# Side-chain changes in a nanobody against UPF0122 protein GX864_03605

A protein surface rich in glutamate and lysine poses a chemical problem: its charged groups are well solvated, and a binder must compensate for any water it displaces. The site examined here, on UPF0122 protein GX864_03605 from the Terrabacteria group, mixed such groups with a few nonpolar side chains across helices and an adjoining loop. The binder was a nanobody (VHH). All structures and binding effects were computed, and none was measured.

Target sequence, possibly a single domain of the protein: MEEIILLNELYDYYGELLTEKQRFYFEKYYFENLTMQEIAEIESVSKNAVSKQLDTIVKKLKDYEDKLKLKNKKENIRKIINKLDQEVQEEIEKHL

Starting nanobody: QVQLAESGGGLVQAGGSLRLSCAASGRTESLYSMGWFRQAPGKERDFVAGISLVYGDTYYADSVKGRFTITRDNYKNTLYLQMDSLKPEDTAVYYCKGAERDPSTGRYTIVWGQGTLVTVSS

This is the structural model for those sequences.
Amino acid sequence: MEEIILLNELYDYYGELLTEKQRFYFEKYYFENLTMQEIAEIESVSKNAVSKQLDTIVKKLKDYEDKLKLKNKKENIRKIINKLDQEVQEEIEKHL
Amino acid sequence: QVQLAESGGGLVQAGGSLRLSCAASGRTESLYSMGWFRQAPGKERDFVAGISLVYGDTYYADSVKGRFTITRDNYKNTLYLQMDSLKPEDTAVYYCKGAERDPSTGRYTIVWGQGTLVTVSS
């Protein structure tokens, strides 16, 4: 559960850095809930090849966050501004 | 709808060769990918080889790399599997498979042939 939420957030930040094919695999598996077998059948590859590709994609997304830290920075800023008036929070959120 | 028909199966001695054919008919322009799968008695259907019809990339199971070659004749809408250096472990019913993409919905539909038996004797 927490891993899926994390991956969805990372995909929002970094999905455009993936290839078109990598986005296809990620979206079919995580957003459309296709099984690895169903994806393998669509792509005409082995199920193991799908599993390895998904692992590679997940590692790439995590590596992007490790290096760029966009999610971590946004979360830290949100913790700080949570103490501010609602109107100020909303204005700052527009830029995150 | 796409229909798939396999042929070329049979009995062959270990070390021998066979070429399987899969003729596609009907709305073949909707095909996204094609491949070969096989099912030995009492086992699940396993991937053998596949080809992307959009990009032309080919894929092989580790157990057949270097021995099997997948090719396609676009003009004849026919998929081939050249099987060389056959082993008794290759004995199975071989199925041709296609994945169709519906351009109006974006959904994929899997189409299977009826299968062709390959028996490799020791």

Numbering is sequential along each chain and follows no antibody scheme. Residues belong to the nanobody unless marked as the target's. Each variant was made from, and compared with, the parent sequence, meaning the best design up to that point.

## The CDR loops and their bases

The starting nanobody had no reliably predicted binding position, so its residues had no assignable contacts. The first variant combined D57W in CDR2 with A99W and Y108M in CDR3. Against the parent sequence, it lost on predicted affinity. Its placement also remained uncertain, so added nonpolar bulk had not produced a defined interface.

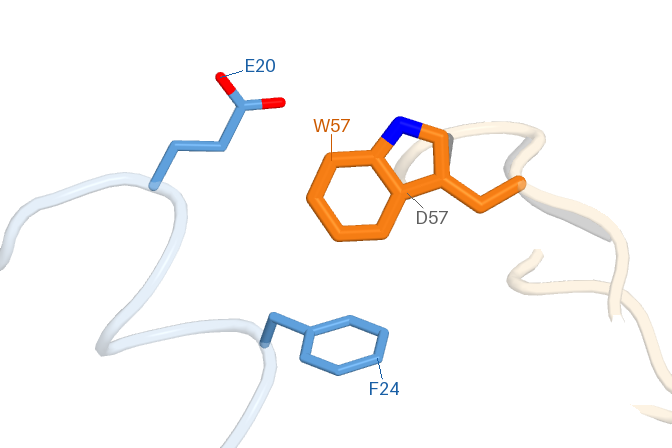
D57W near target E20 and F24, with the old binder laid onto the new pose, the old side chain in gray, the new one in orange and target residues in blue. The close-ups each come from a single predicted structure, whose polar contacts are dashed; only those that persist from model to model count as bonds in the text.

Y32E and S33I in CDR1 were combined with Y108N, again at positions without known partners. The set was a predicted downgrade to binding. It removed two aromatic rings, but without a dependable model of the complex, no mutation could be singled out.

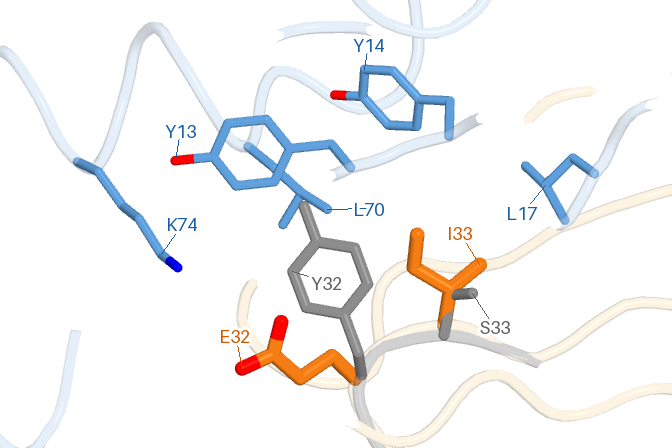
S33I and Y32E with target Y13, Y14, L17, L70 and K74, the old binder laid onto the new pose.

Y108H alone exchanged the same CDR3 tyrosine for a smaller, more polar ring. Under this mutation, predicted affinity moved downward. The binder still had no settled orientation, and no contacts explained the decline.

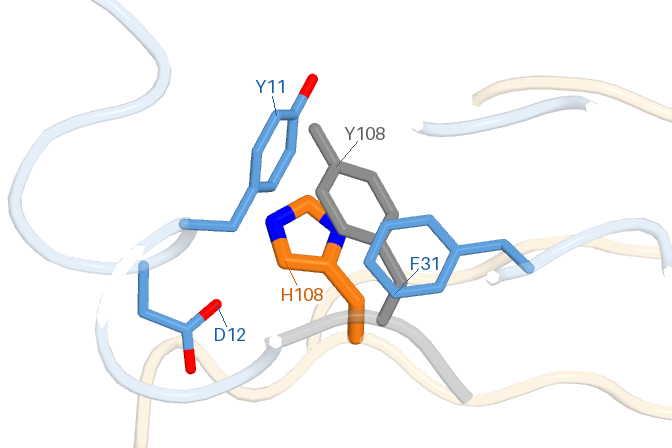
Y108H with target Y11, D12 and F31, the old binder laid onto the new pose.

M34N replaced a CDR1 methionine that likewise had no assigned contacts. For modelled binding, it was detrimental, and the placement stayed unresolved. This methionine usually points into a nanobody's core, so a polar replacement may have weakened the support of the loop.

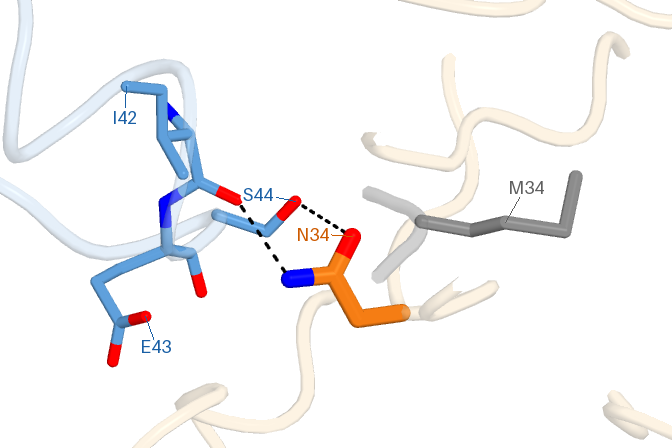
M34N with target I42, E43 and S44.

K97Q replaced a lysine at the base of CDR3, also without an established partner, with a neutral amide. The prediction indicated a far better binder. A defined complex emerged, in which Q97 hydrogen-bonded to the backbone of target E41 and to target S44. Glutamine plausibly suited this spot because it could satisfy polar groups without the cost of partly burying a charge. The variant became the parent sequence.

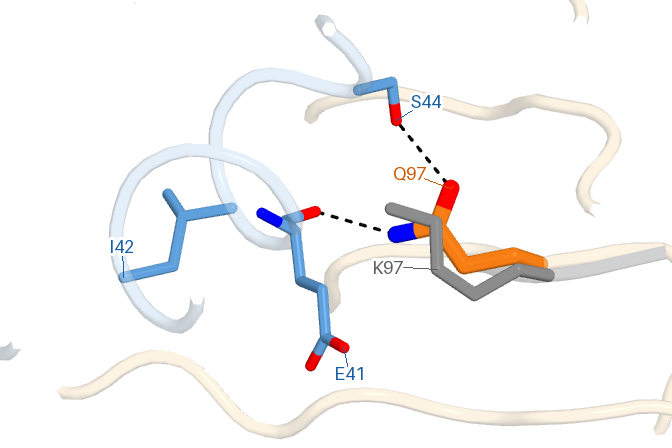
K97Q with target E41, I42 and S44.

## Contacts around target F24, I42 and S44

In the new parent, Y108 lay against target F24, K28 and I42. The Y108D variant lost heavily on predicted affinity and could no longer be placed reliably. A short carboxylate was probably a poor substitute for a ring covering the nonpolar surfaces of target F24 and I42, even with a lysine nearby.

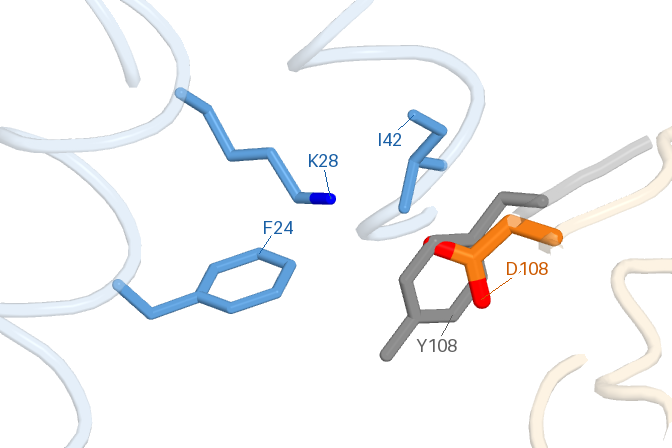
Y108D with target F24, K28 and I42.

S33N lengthened a serine that hydrogen-bonded to both the backbone of target I42 and target S44. The mutation amounted to a downgrade in computed binding. N33 kept the backbone bond and rested against target E43, but lost the bond to target S44. The compact hydroxyl apparently fitted between the two partners better than an amide did.

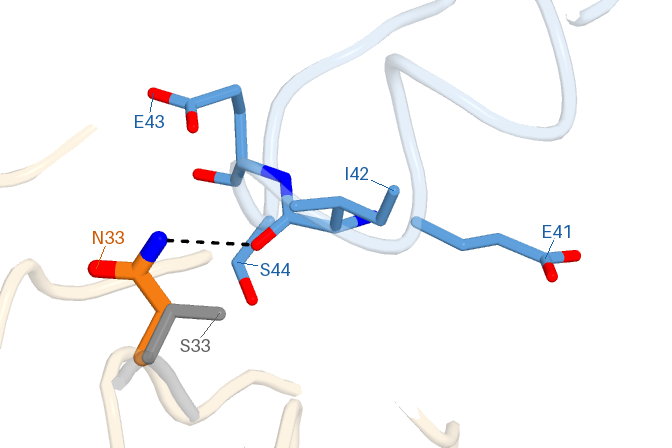
S33N with target E41, I42, E43 and S44.

The next variant combined Y55R and Y59S in CDR2 with Y108F. In the parent, Y55 only grazed target E20, Y59 hydrogen-bonded to target K21 and contacted target V45, and Y108 covered target F24, K28 and I42. Under the three mutations, predicted affinity moved upward.

R55 formed a salt bridge with target E43 and lay against target K21, which brought two positive charges close together. S59 retained the contact with target V45, F108 packed against target F24 and I42, and the unchanged D57 gained a salt bridge to target K21. Better charge pairing or the less polar ring might have contributed, but this comparison could not separate them. All three mutations were carried forward in the new parent sequence.

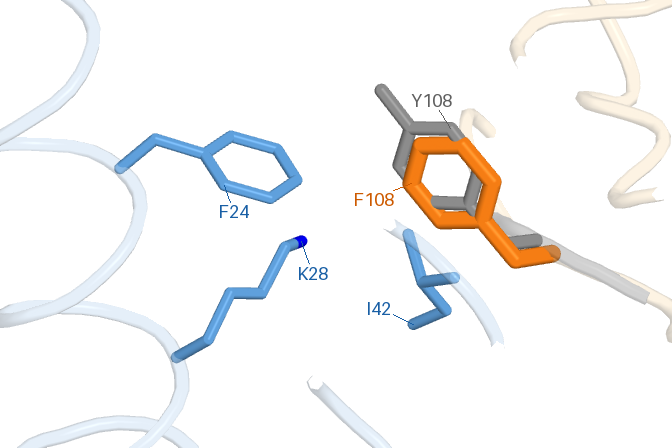
Y108F with target F24, K28 and I42.

## CDR1 along the target's helix-to-loop junction

S33L put a branched hydrocarbon in place of the serine bonded to the backbone of target I42 and to target S44. For predicted binding, it was strongly detrimental, and the model lost its defined orientation. Leucine was larger and offered no side-chain hydrogen bonds. Together with the milder S33N result, this suggested a tight, polar space.

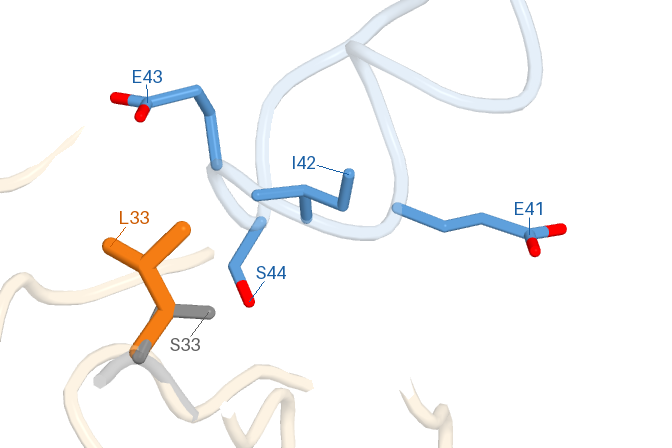
S33L with target E41, I42, E43 and S44, the variant laid onto the earlier design's pose.

G35T added a side chain where glycine made only marginal contact with target S44. The model indicated a probably worse binder. T35 did hydrogen-bond to target S44, but Q97 lost its own bond to that residue and I110 lost its packing against target I42. R55 also moved clear of the like charge on target K21. The added bulk seemed to have shifted the interface, gaining one bond at the expense of existing contacts.

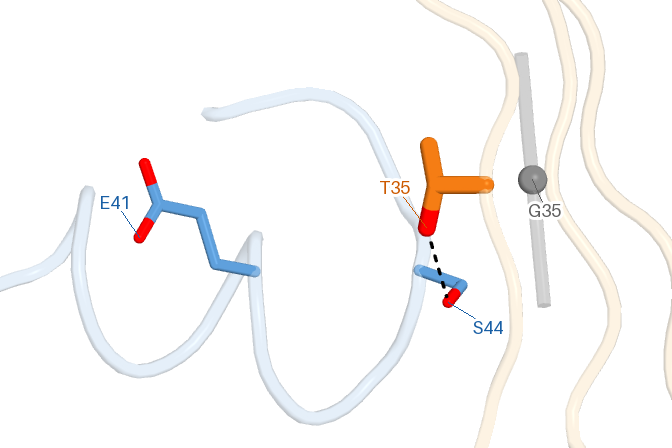
G35T with target E41 and S44.

Y32L replaced a tyrosine that packed against target I42 and E43 and hydrogen-bonded to the latter. Against the parent sequence, the variant lost by a wide margin on predicted affinity. L32 made no persistent target contact, and a backbone hydrogen bond from M34 to target S44 also disappeared. Leucine probably lacked the reach and the polar group needed to hold this stretch of CDR1 against the target.

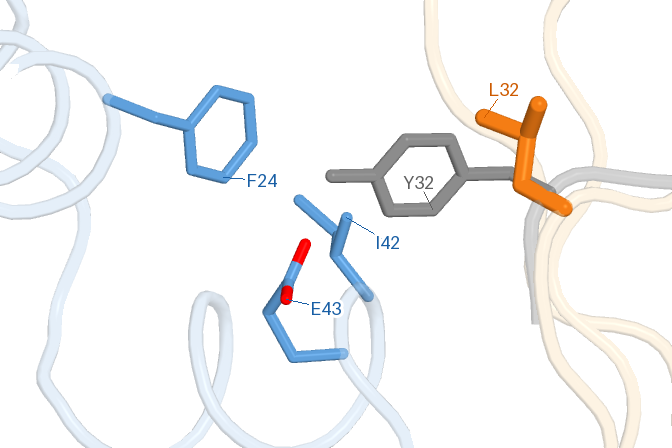
Y32L with target F24, I42 and E43.

## CDR2 and the flanking CDR1 and CDR3 contacts

S59F enlarged the serine that touched target V45. The change was a downgrade to modelled binding. F59 still contacted target V45 but found no additional partner, while the salt bridge between D57 and target K21 was lost. The purely nonpolar ring may have disturbed that neighboring charge pair.

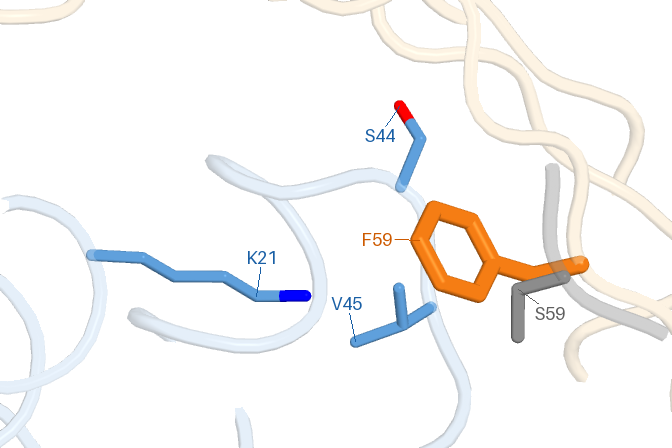
S59F with target K21, S44 and V45.

R55Y restored the original tyrosine in place of the arginine that paired with target E43 and lay beside target K21. Under this mutation, predicted affinity was essentially unchanged, and the parent sequence was retained. Y55 only brushed target E20. The arginine's salt bridge may have been offset by desolvation and by repulsion from target K21. The earlier triple mutant therefore probably owed its gain to Y59S, Y108F or both.

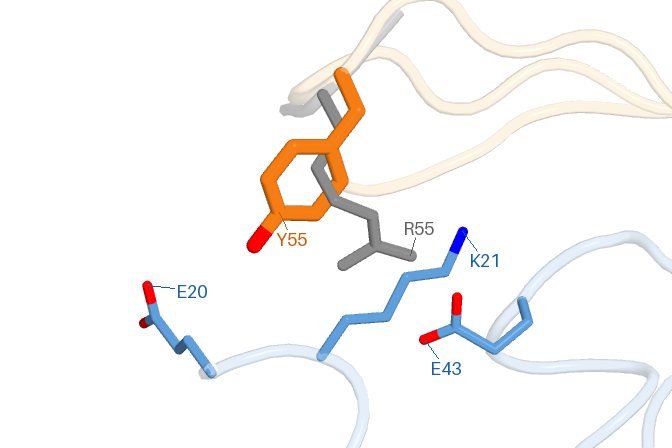
R55Y with target E20, K21 and E43.

R55Y was then combined with S59Y and Q97K, leaving F108 as the only difference from the starting nanobody. In the parent, R55 contacted target K21 and E43, S59 touched target V45, and Q97 bonded to the backbone of target E41 and to target S44. For computed binding, the combination was strongly detrimental.

Y55 made only glancing contact with target E20 and K21, Y59 regained its hydrogen bond to target K21 while still touching target V45, and K97 made the same hydrogen bonds as glutamine. The contacts therefore did not explain the size of the loss. Since R55Y alone was about neutral, positions 59 and 97 were implicated. The earlier K97Q result pointed to the lysine, although this variant did not isolate it.

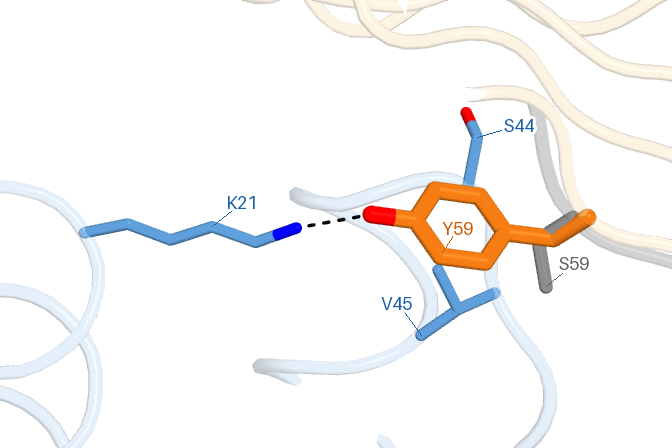
S59Y with target K21, S44 and V45.

G35V, S59T and I110T together altered the glycine beside target S44, the serine on target V45 and a CDR3 isoleucine packed against target E41 and I42. The prediction indicated a far worse binder, with no dependable placement. Crowding at position 35 would be consistent with G35T, and threonine at 110 offered less nonpolar surface, but the contributions could not be separated.

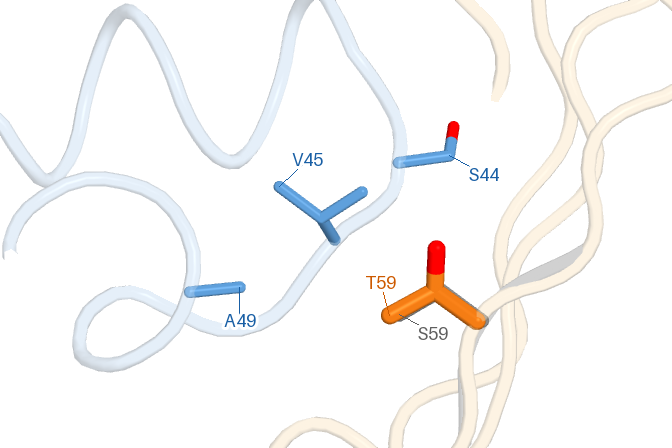
S59T with target S44, V45 and A49, the variant laid onto the earlier design's pose.

R55K, S59I and F108L changed the residues contacting, respectively, target K21 and E43, target V45, and target F24 and I42. Against the parent sequence, this variant lost heavily on predicted affinity. Its binding position became uncertain. Removal of the ring at 108 was one plausible cause, although neither CDR2 mutation could be excluded.

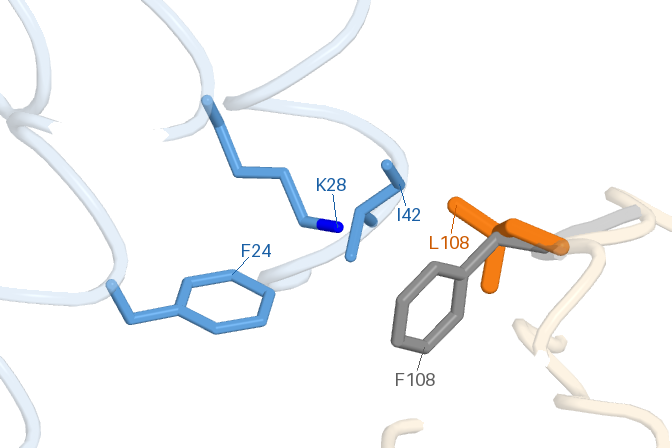
F108L with target F24, K28 and I42, the variant laid onto the earlier design's pose.

Y32H, S33Q and D57L were introduced together. The original residues supplied the tyrosine's contacts with target I42 and E43, the serine's bonds to target I42 and S44, and the salt bridge to target K21. The set was a large downgrade to predicted binding, and no reliable complex was obtained. A smaller ring, a longer side chain at 33 and a missing carboxylate could each have contributed.

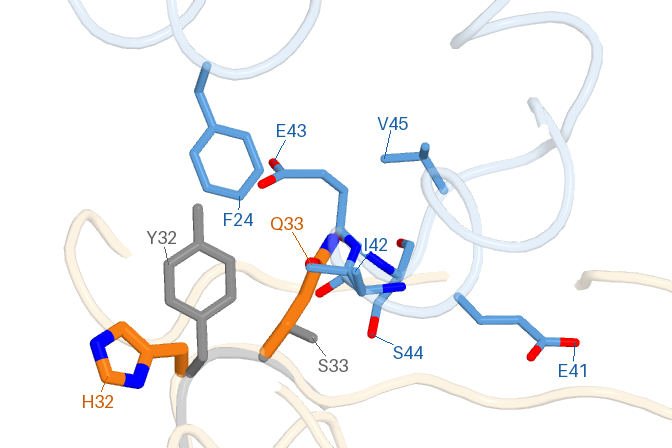
S33Q and Y32H with target F24, E41, I42, E43, S44 and V45, the variant laid onto the earlier design's pose.

Y32W was tested alone, replacing the tyrosine that lay against target I42 and E43 and hydrogen-bonded to the glutamate. Under this mutation, predicted affinity moved upward. W32 kept the hydrogen bond to target E43 and packed against target F24 as well as I42. S33 gained contact with target E43, while R55 gained a salt bridge to target E20 and no longer had its charge close to that of target K21. The larger indole probably covered more nonpolar surface while still supplying a hydrogen-bond donor. The mutation was retained.

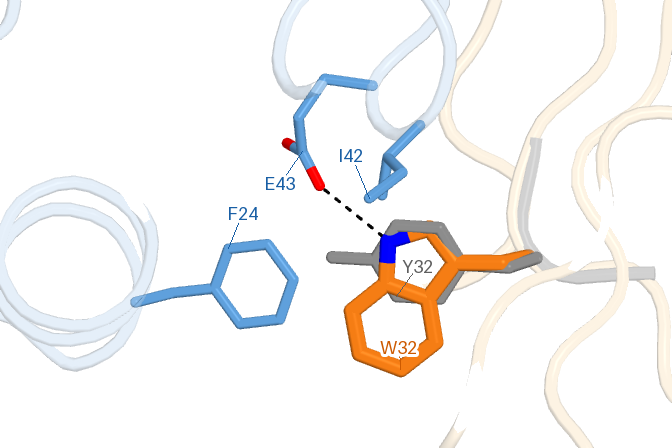
Y32W with target F24, I42 and E43.

## The assembled interface

The best design carried Y32W, Y55R, Y59S, K97Q and Y108F. It was predicted to bind far better than the starting nanobody, although its modelled interface was only moderately confident.

Final sequence: QVQLAESGGGLVQAGGSLRLSCAASGRTESLWSMGWFRQAPGKERDFVAGISLVRGDTSYADSVKGRFTITRDNYKNTLYLQMDSLKPEDTAVYYCQGAERDPSTGRFTIVWGQGTLVTVSS

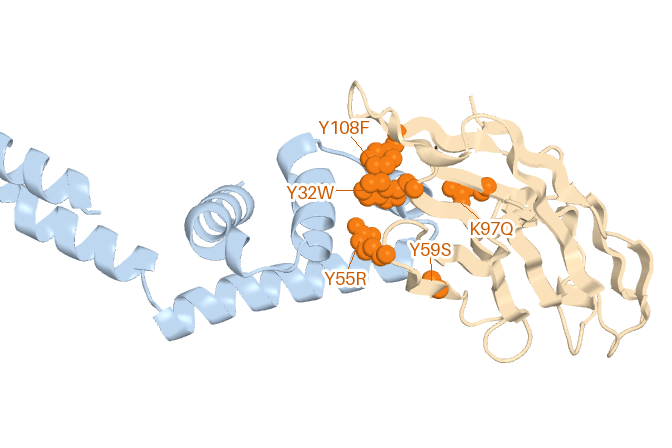
The whole final complex, with the target in pale blue, the binder in pale orange and the side chains that differ from the start as orange spheres.

The predictions favored aromatic coverage of target F24 and I42, supplied by W32 and F108. Position 32 did best with a large ring that could also hydrogen-bond to target E43. A99 and I110 added packing on target I42, and framework F47 lay against target S44, V45 and S46, although none of these three was tested alone.

Where the target's helix met its loop, the predictions favored compact or neutral polar residues: serine at 33 and glutamine at 97 to bond with the target backbone and target S44, and glycine at 35 to leave room. At the CDR2 edge, serine suited position 59 and D57 paired with target K21. Position 55 accepted arginine or tyrosine about equally when they were compared directly.

The changes to avoid, according to these models, were lysine at 97, larger side chains at 33 or 35, phenylalanine at 59, leucine at 32 and aspartate at 108. A new hydrogen bond or salt bridge did not by itself improve predicted binding, so each had to be weighed against the contacts it displaced.